Designing a nanobody against small ribosomal subunit protein bS6

The starting design was a 123-residue nanobody that sat across the strands and adjoining loops of its target, small ribosomal subunit protein bS6 from Enterobacterales. Nothing was tested at the bench: all structures and effects on binding came from a model.

Target sequence: MRHYEIIFMVHTDQSEQVSKIIEHYTTIIKKNSGYVHRLEDWGRRQLAYPIKKLHKAHYVLMNIETSTKILEEIIQDLKLNSAILRNMILKIKSAVTEPSPMFKVKEEKNIDNGN

Starting nanobody: EVQLVESGGGLVQPGGSLRLSCAASGFTSSIYLEGWFRQAPGQEREFVALIHVEFGVLDYSDSARGRFTISRDNAKNTVYLQMNSLKPEDTGVYFCAARTYDSGGGGSIKYYWGQGTQVTVSS

Here is the predicted structure of the unmutated complex.
Amino acid sequence: MRHYEIIFMVHTDQSEQVSKIIEHYTTIIKKNSGYVHRLEDWGRRQLAYPIKKLHKAHYVLMNIETSTKILEEIIQDLKLNSAILRNMILKIKSAVTEPSPMFKVKEEKNIDNGN
Amino acid sequence: EVQLVESGGGLVQPGGSLRLSCAASGFTSSIYLEGWFRQAPGQEREFVALIHVEFGVLDYSDSARGRFTISRDNAKNTVYLQMNSLKPEDTGVYFCAARTYDSGGGGSIKYYWGQGTQVTVSS
């Protein structure tokens, strides 16, 4: 089991699918004895420069613990999902459970995600 | 040695402008998130603005939105905060912060803070 940070940006036209996308990856991880240690849905955020002519994107942050094989499955799934504009996956040494500094206020207004 | 060095603070009248700079040097890890935080005396450090270096995502606190602009010069490895329409409530020490990733040794994320630059808005 290894720790990862996943960031993905969703096309603003697909913002209503974000909960389903999150649930999909959460289910894959938990079904395979993994953990989701932090999940932050940042909502629609301004971009410093356009991406595919978009000036905003829906930004999601996940800190997970899973096997290398399951991570590879998630990577392939992200690549094939046309709603995903960009993604970044970082291998990290340990679990991250604390809210990010910039999401702290919005987490109090959003859903309970089982911190 | 890794350093974040803020500059551009000072004394300004209400309605004035300042441009803060934060120069990053000595980083061998990738900086992927940078931002500005501020702290008034007797208060907790509060978020002002951020930029995600690779994705270009921007965010602002409610008090900064519409008056402040964060930007980054990747060639100079420097992040800026243009502060317009300054108010006495903006007074405080402004800190630059960076979040880095180093893939070495199994991957690590670290936070770095500058020493801060004083901004005083007073008539």
């Amino acid at each position: 089991m290894r720790h990862y940070e996943i960031i993905f940006m969703v096309h603003t036209d697909q913002s209503e699918q974000v909960s389903k996308i999150i649930e999909h990856y959460t289910t894959i991880i938990k079904k395979n004895s993994g953990y989701v240690h932090r999940l932050e849905d940042w909502g629609r955020r301004q971009l410093a420069y356009p991406i595919k002519k978009l000036h905003k994107a829906h930004y999601v942050l996940m800190n997970i613990e899973t096997s290398t094989k399951i991570l590879e499955e998630i990577i392939q799934d992200l690549k094939l999902n046309s709603a995903i504009l960009r993604n970044m996956i970082l291998k990290i040494k340990s679990a991250v459970t604390e809210p990010s500094p910039m999401f702290k206020v919005k987490e109090e207004k959003n859903i309970d995600n089982g911190n | 040695e890794v350093q974040l060095v803020e500059s551009g603070g000072g004394l300004v009248q209400p309605g004035g402008s300042l441009r803060l700079s934060c120069a990053a040097s000595g980083f061998t890890s990738s900086i992927y998130l940078e931002g500005w935080f501020r702290q008034a005396p007797g208060q907790e450090r509060e978020f002002v603005a951020l930029i995600h270096v690779e994705f270009g995502v921007l965010d602002y606190s409610d008090s900064a939105r519409g008056r402040f602009t964060i930007s980054r010069d990747n060639a100079k490895n420097t992040v800026y905060l243009q502060m317009n329409s300054l108010k006495p409530e903006d007074t405080g020490v402004y800190f630059c912060a960076a979040r880095t990733y180093d893939s070495g040794g199994g991957g690590s994320i670290k936070y770095y803070w500058g020493q801060g630059t004083q901004v005083t808005v007073s008539s």

Numbering runs sequentially along each chain, without an antibody scheme, and swapped positions always belong to the binder. The binder's second recognition loop, CDR2, made backbone hydrogen bonds to target Q46 and A48 and set its F55 against a largely nonpolar patch around target I7, M9 and M88. CDR1 reached target E5, L90 and M102, while CDR3 ran along target L90 to K93 and formed a salt bridge with E5. This design was the first running best. Each mutant was made from the running best and compared with it, and its swaps were discarded unless stated otherwise.

1. The swaps were L to V at position 50, F to W at 55 and S to T at 108. L50 had touched target M102, F55 the nonpolar patch, and S108 just grazed target K93. The mutant was a poorer predicted binder. It could not be placed reliably, perhaps because tryptophan crowded the patch or valine fell short of M102.

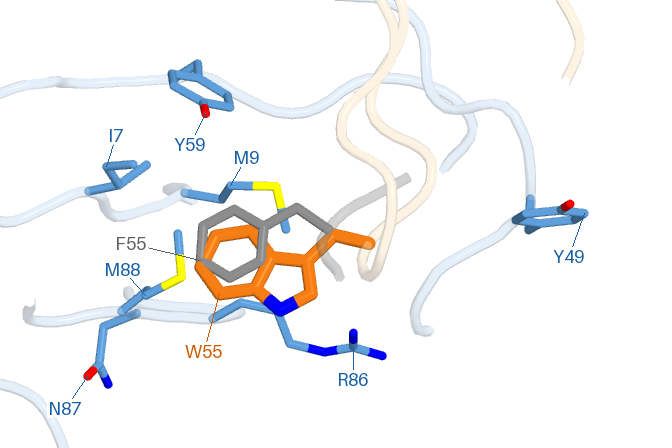
F to W at position 55 is shown beside target I7, M9, Y59 and M88, with the old side chain gray, the new one orange and target residues blue. Only one of the repeated predictions is pictured each time, with dashes for its possible hydrogen bonds; a bond that most other predictions lack is treated as absent in the text.

2. This mutant combined S to W at position 108, near target K93, with I to E at 109, which had rested on target I92. The result was a predicted loss. No dependable pose emerged, but a charge plausibly suited the nonpolar I92 poorly.

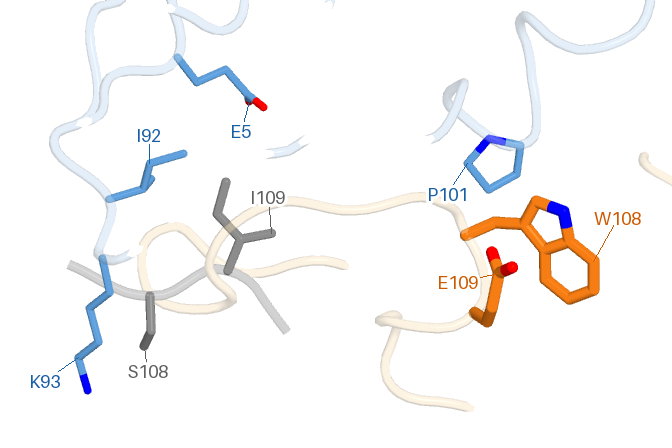
S to W at 108 and I to E at 109 are laid onto the earlier pose, near target I92 and K93.

3. The swaps were D to R at position 59, R to G at 99 and S to W at 108. D59 and R99 had formed salt bridges with target R45 and E5, respectively, and S108 had brushed target K93. Predicted binding was about unchanged, and the running best stood. In a shifted pose, R59 lay near the like-charged target R45 but bonded to the backbone of target M102 and K104. G99 had no lasting contact, and W108 met target P101. The new contacts may have offset the lost bridges.

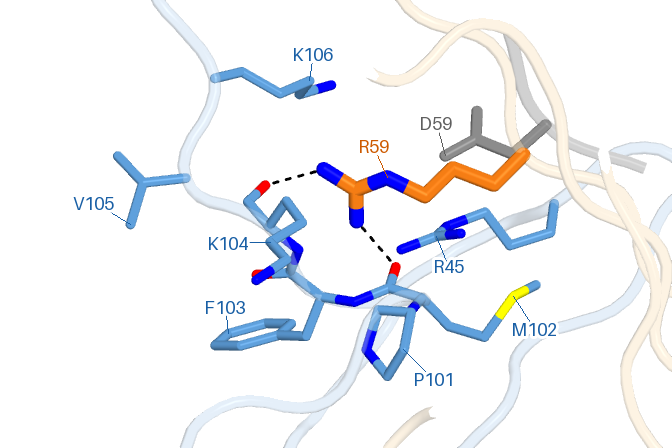
D to R at 59 is shown with target R45, M102, F103 and K104.

4. Here the swaps were L to Y at position 50, F to T at 55, V to L at 57 and G to Y at 107. The old residues had contacted, in order, target M102, the nonpolar patch, target M9, R45 and Y59, and the backbone of target K93. The set was expected to hurt. Its pose was uncertain, though small, polar threonine probably covered the patch less well than phenylalanine.

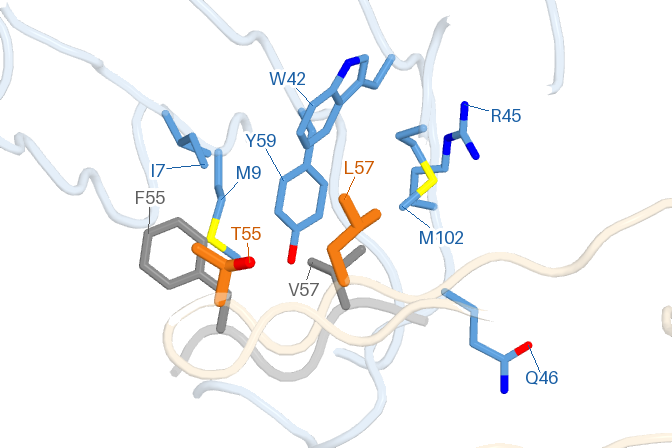
F to T at 55 and V to L at 57 appear with target I7, M9, R45 and Y59.

5. Four swaps fell in CDR2: E to M at position 54, G to A at 56, L to I at 58 and D to N at 59. E54 had contacted target Y49 and M88, G56 and L58 had paired with the target backbone, and D59 had bridged to target R45. This mutant was more likely to bind, by the model, and became the running best. The backbone pairing survived, and A56 added packing against target Y49. M54 lay on target M88 and made a backbone hydrogen bond to target R86. N59 traded the salt bridge for a bond to the backbone of target K104, while binder G107 lost its bond to target K93. Extra nonpolar surface near Y49 and M88 may have helped, although no swap was isolated.

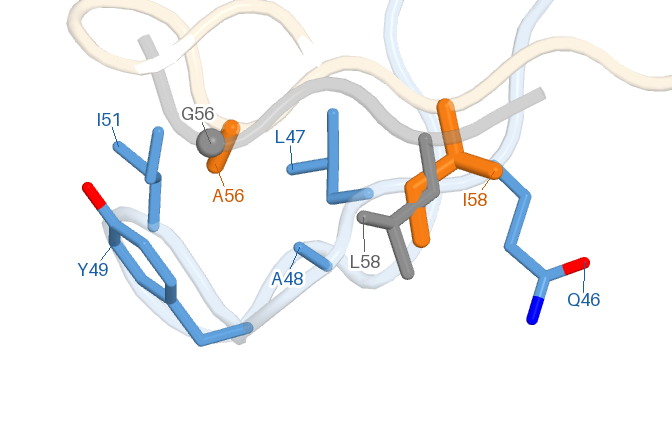
L to I at 58 and G to A at 56 lie along target Q46 to Y49.

6. The swaps were L to E at position 33 and L to M at 50, where both leucines had touched target M102. A predicted gain made this the running best. Both new residues kept that contact, M50 also reached target W42, and binder F47 joined them against M102, though binder N59 lost its bond to target K104. Long, flexible methionine may have suited the space between W42 and M102. The contacts revealed no particular benefit from the glutamate.

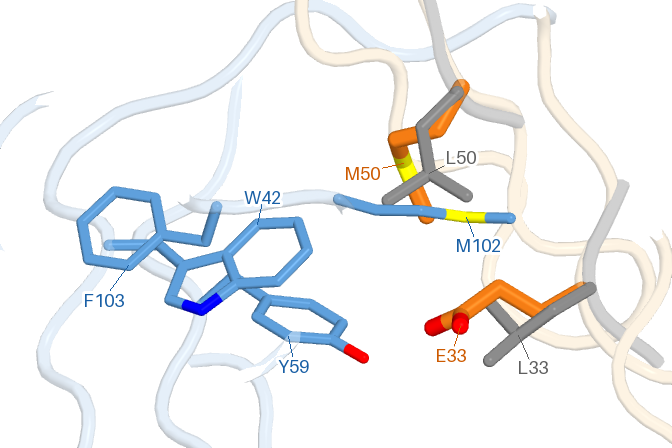
L to M at 50 and L to E at 33 are shown near target W42 and M102.

7. This mutant carried Y to R at position 32, V to I at 57, N to D at 59 and G to M at 107. Y32 had contacted target E5, M88 and L90, and V57 target M9, R45 and Y59. N59 by now bonded to target R45 and the M102 backbone, and G107 again to the target K93 backbone. Binding was predicted to weaken greatly. Without a trustworthy pose the cause was unclear, though added bulk at 57 and 107 might have disturbed close fits.

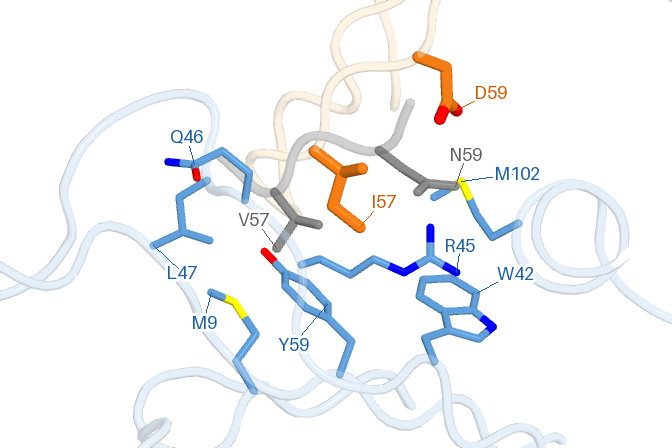
V to I at 57 and N to D at 59 appear with target W42, R45 and Y59.

8. Two tyrosines changed, Y to W at position 101 and Y to R at 111. The first had contacted target L90 and K91, the second target P101. The predicted loss was large. W101 kept the old contacts, but R111 found no steady partner, the pose moved, and binder F37 also left P101. Losing aromatic cover over that proline was a plausible cause.

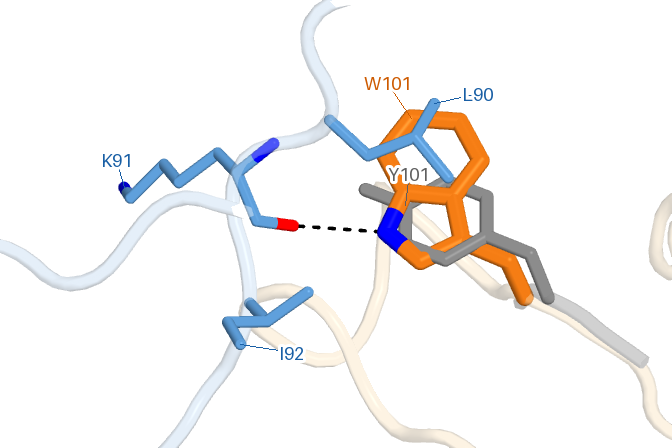
Y to W at 101 is shown beside target L90, K91 and I92.

9. The swaps were H to R at position 52, which had leaned on target Y59, and R to Y at 99, which had bridged to target E5 near the like-charged target R38. The model rated this mutant far less likely to bind. It gave no reliable placement, but a long, charged arginine may have fitted badly beside the nonpolar patch.

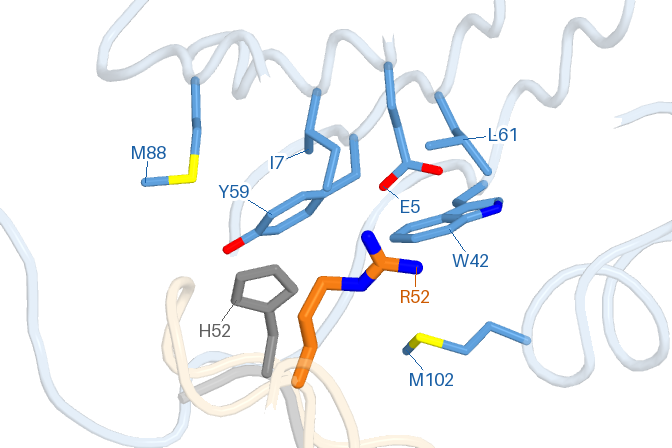
H to R at 52 is shown among target I7, W42, Y59 and M88.

10. Three starting residues returned through M to E at position 54, I to L at 58 and N to D at 59. M54 had bonded to target R86, I58 to target Q46, and N59 to target R45 and M102. This was a much poorer predicted binder. E54 and L58 kept their backbone bonds and even added packing, while D59 regained the R45 salt bridge but left target W42 and M102. Neutral residues at 54 and 59 may have been preferable, since stripping water from a charge can cost more than a salt bridge repays.

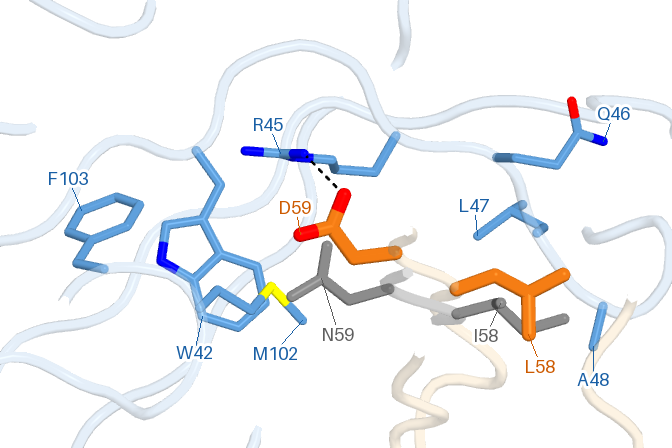
N to D at 59 and I to L at 58 appear with target R45, Q46, A48 and M102.

11. This mutant had M to V at position 54, V to A at 57 and G to P at 107. M54 and G107 had made backbone bonds to target R86 and K93, and V57 had touched target M9, R45 and Y59. The swaps were expected to hurt badly. The pose shifted, and although V54 kept its bond, A57 touched only target W42 and Y59, and P107 lost the K93 bond. Proline's rigid backbone, which lacks an amide hydrogen, and alanine's short reach could both have contributed.

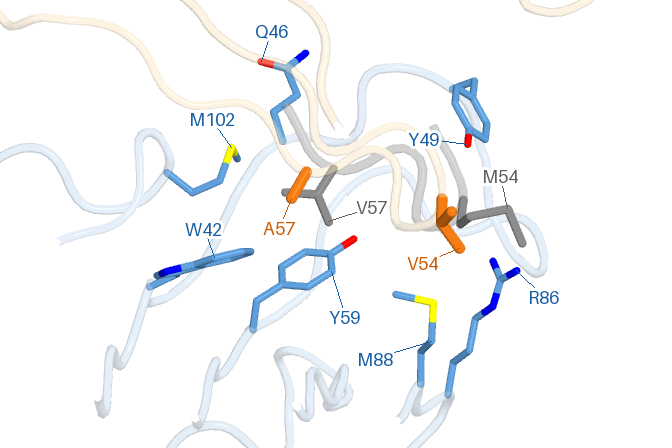
V to A at 57 and M to V at 54 are shown with target W42, Y59, R86 and M88.

12. The swaps were I to V at position 58, R to Y at 99, G to S at 106 and G to P at 107. I58 had contacted target Q46 and A48, R99 target E5, and both glycines target K93. A large predicted loss followed. The pose was unresolved, but replacing adjacent glycines may have denied CDR3 the shape it needed.

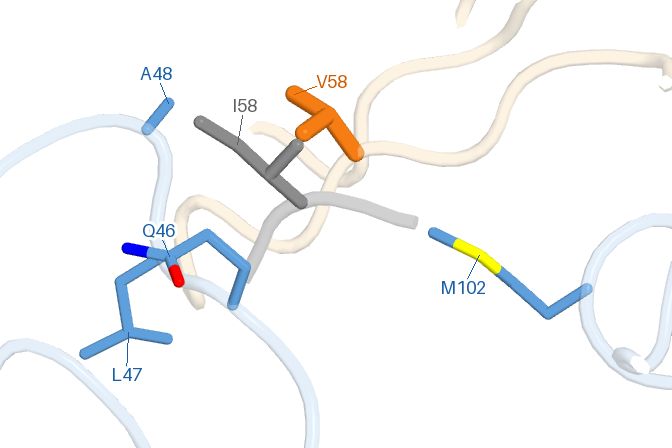
I to V at 58 lies beside target Q46, L47 and A48.

13. Here A to G at position 56 and N to D at 59 accompanied G to D at 106 and G to P at 107. A56 had lain against target A48 and Y49, N59 against target W42, R45 and M102, and the glycines along target K93. Binding was predicted to weaken sharply. No pose was convincing, though aspartate at 59 and proline at 107 were both suspects, having featured in earlier losses.

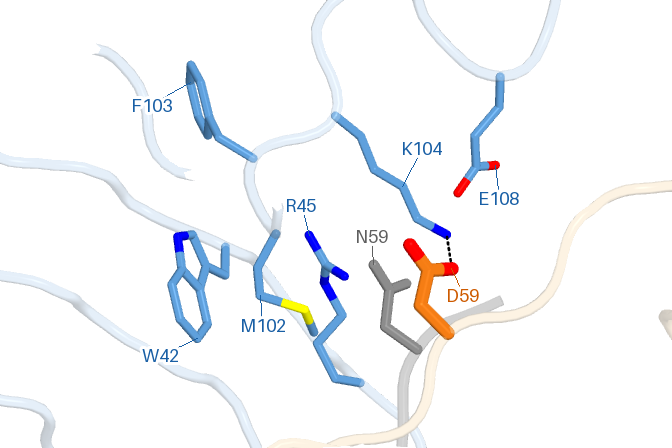
N to D at 59 is shown with target W42, R45 and M102.

14. The swaps were E to V at position 33, F to W at 55 and I to S at 109, whose old residues had touched target M102, the nonpolar patch and target I92. The mutant was much less likely to bind, by the model. Its placement was doubtful. Tryptophan may again have been too large, and serine too small and polar to cover I92.

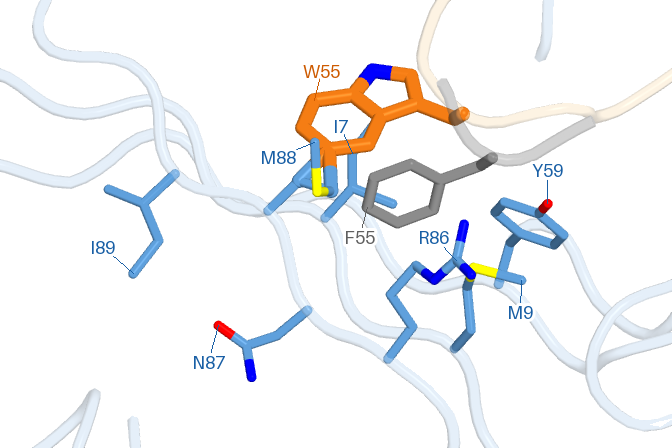
F to W at 55 appears among target I7, M9, Y59 and M88.

15. This mutant paired M to L at position 50 with V to A at 57. M50 had spanned target W42 and M102, and V57 had met target M9, R45 and Y59. The pair brought a steep predicted loss. L50 touched target P101 and M102 but missed W42, A57 kept only Y59, and binder E33 and F47 came away from M102. The shorter side chains probably left this region underpacked.

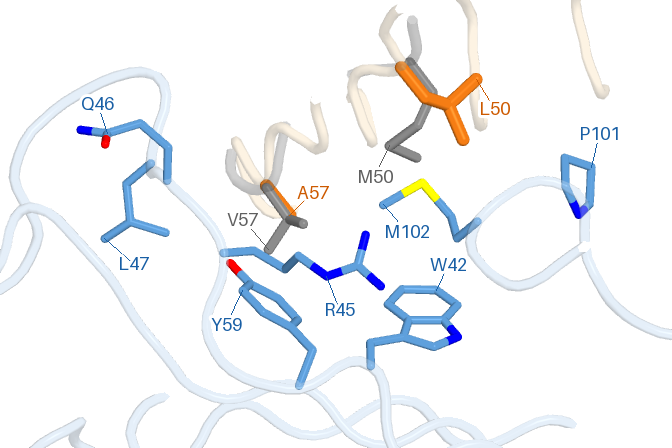
V to A at 57 and M to L at 50 are shown near target W42, Y59 and M102.

16. The swaps were H to L at position 52, N to H at 59 and G to E at 105. H52 had touched target Y59, N59 had bonded to target R45 and M102, and G105 had skimmed target K93. Together they were expected to hurt severely. L52 and E105 made the same contacts as before, whereas H59 packed against the target without either hydrogen bond, and binder M54 lost its bond to target R86. Those missing bonds may have mattered most.

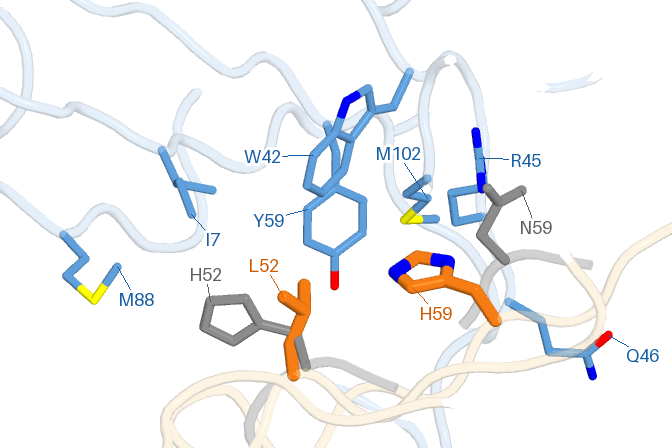
N to H at 59 and H to L at 52 appear with target R45, Y59 and M102.

17. This mutant carried G to F at position 35, M to R at 50, A to V at 56 and I to Y at 109. G35 had lain near target M102, M50 on target W42 and M102, A56 on target A48 and Y49, and I109 on target I92. It was a far poorer predicted binder. The model settled on no pose, but every swap added bulk, so crowding was a reasonable guess.

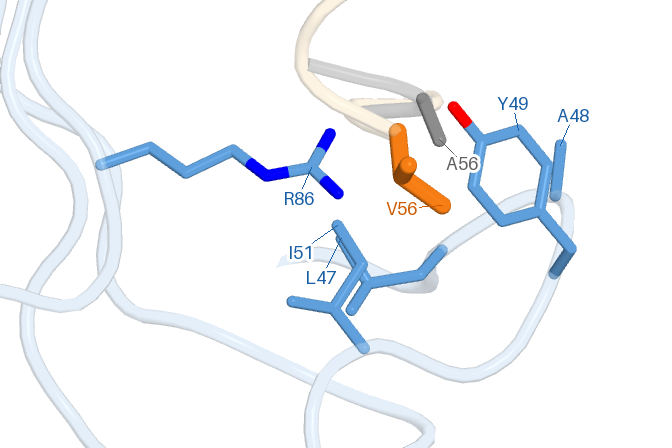
A to V at 56 is laid onto the earlier pose, beside target A48 and Y49.

18. The swaps were E to M at position 34, S to E at 108 and I to L at 109. E34 had scarcely reached target M102, S108 had no steady partner, and I109 had rested on target I92. The set was predicted to strengthen binding and became the running best. M34 remained marginal, L109 kept I92, E108 packed against target K93, and binder I51 met target A48. Glutamate may have complemented the lysine's positive charge, although no salt bridge appeared and the other swaps could have shared the credit.

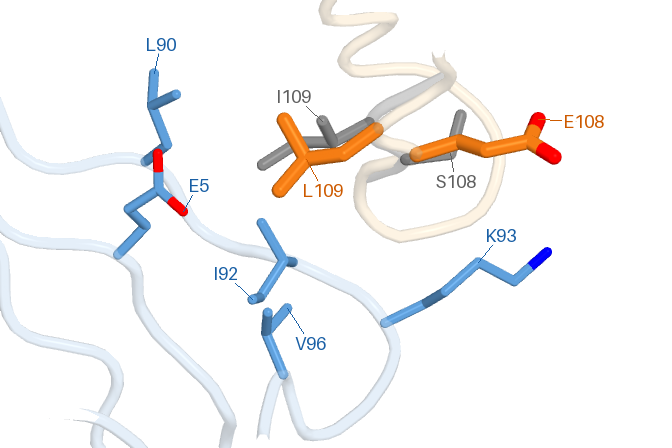
I to L at 109 and S to E at 108 are shown with target I92 and K93.

19. This mutant combined R to H at position 99, the salt-bridge partner of target E5, with L to Y at 109, which had covered target I92. The outcome was a large predicted loss. H99 made no stable contact, while Y109 hydrogen-bonded to E5 and lay against target L90 and I92. Binder F37 and F47 both left target M102. The tyrosine's contacts apparently could not make up for losing that packing together with the bridge.

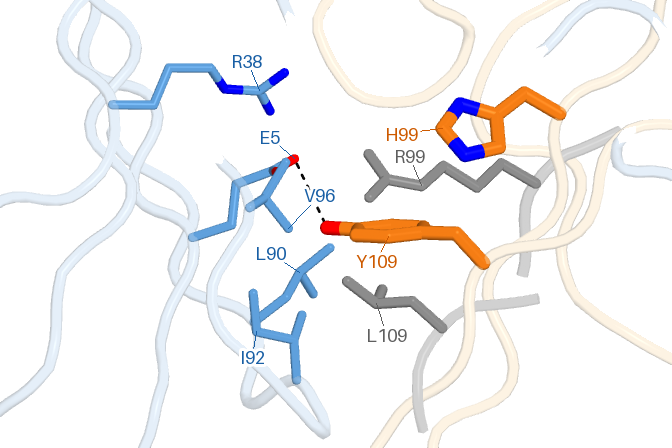
L to Y at 109 and R to H at 99 appear with target E5, R38, L90 and I92.

The best design overall was mutant 18, which also carried the swaps of mutants 5 and 6. It was a far better predicted binder than the start, and its interface was modelled with moderate confidence.

Final nanobody: EVQLVESGGGLVQPGGSLRLSCAASGFTSSIYEMGWFRQAPGQEREFVAMIHVMFAVINYSDSARGRFTISRDNAKNTVYLQMNSLKPEDTGVYFCAARTYDSGGGGELKYYWGQGTQVTVSS

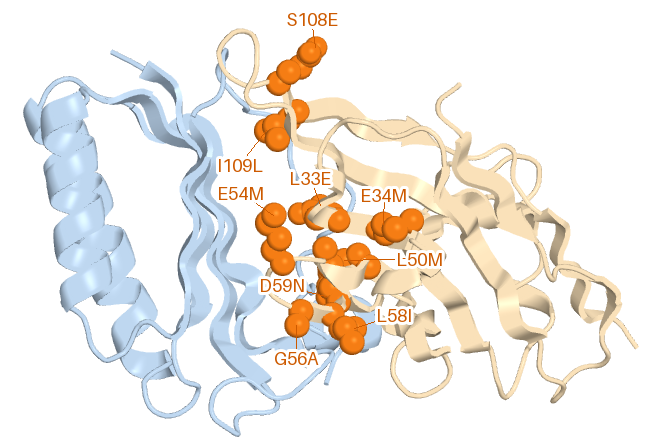
The whole final complex shows the target in pale blue, the binder in pale orange and side chains that differ from the start as orange spheres.

For this target, the predictions favored a CDR2 that paired with the backbone of target Q46 and A48 and presented closely fitted nonpolar side chains. On the binder, that meant phenylalanine at 55 for the nonpolar patch, valine at 57 against target Y59, methionine at 50 between target W42 and M102, and methionine, alanine and isoleucine at 54, 56 and 58. Histidine stayed at 52, and neutral, hydrogen-bonding asparagine was preferred at 59. Around this core, they favored binder aromatics at 32 and 101 over target L90, and at 37, 47 and 111 over target P101 and M102. In CDR3 they favored glycines at 106 and 107, glutamate at 108 beside target K93, and an aliphatic residue at 109 on target I92. Arginine at 99 was the safer partner for target E5, although one mutant lost it without a net predicted cost.

Because swaps always came in groups, these preferences remained inferences. Within that limit, the predictions argued against resizing binder positions 55 or 57, placing acids at 54 or 59, putting arginine at 50 or 52, replacing the glycine at 107, and using polar or aromatic side chains at 109.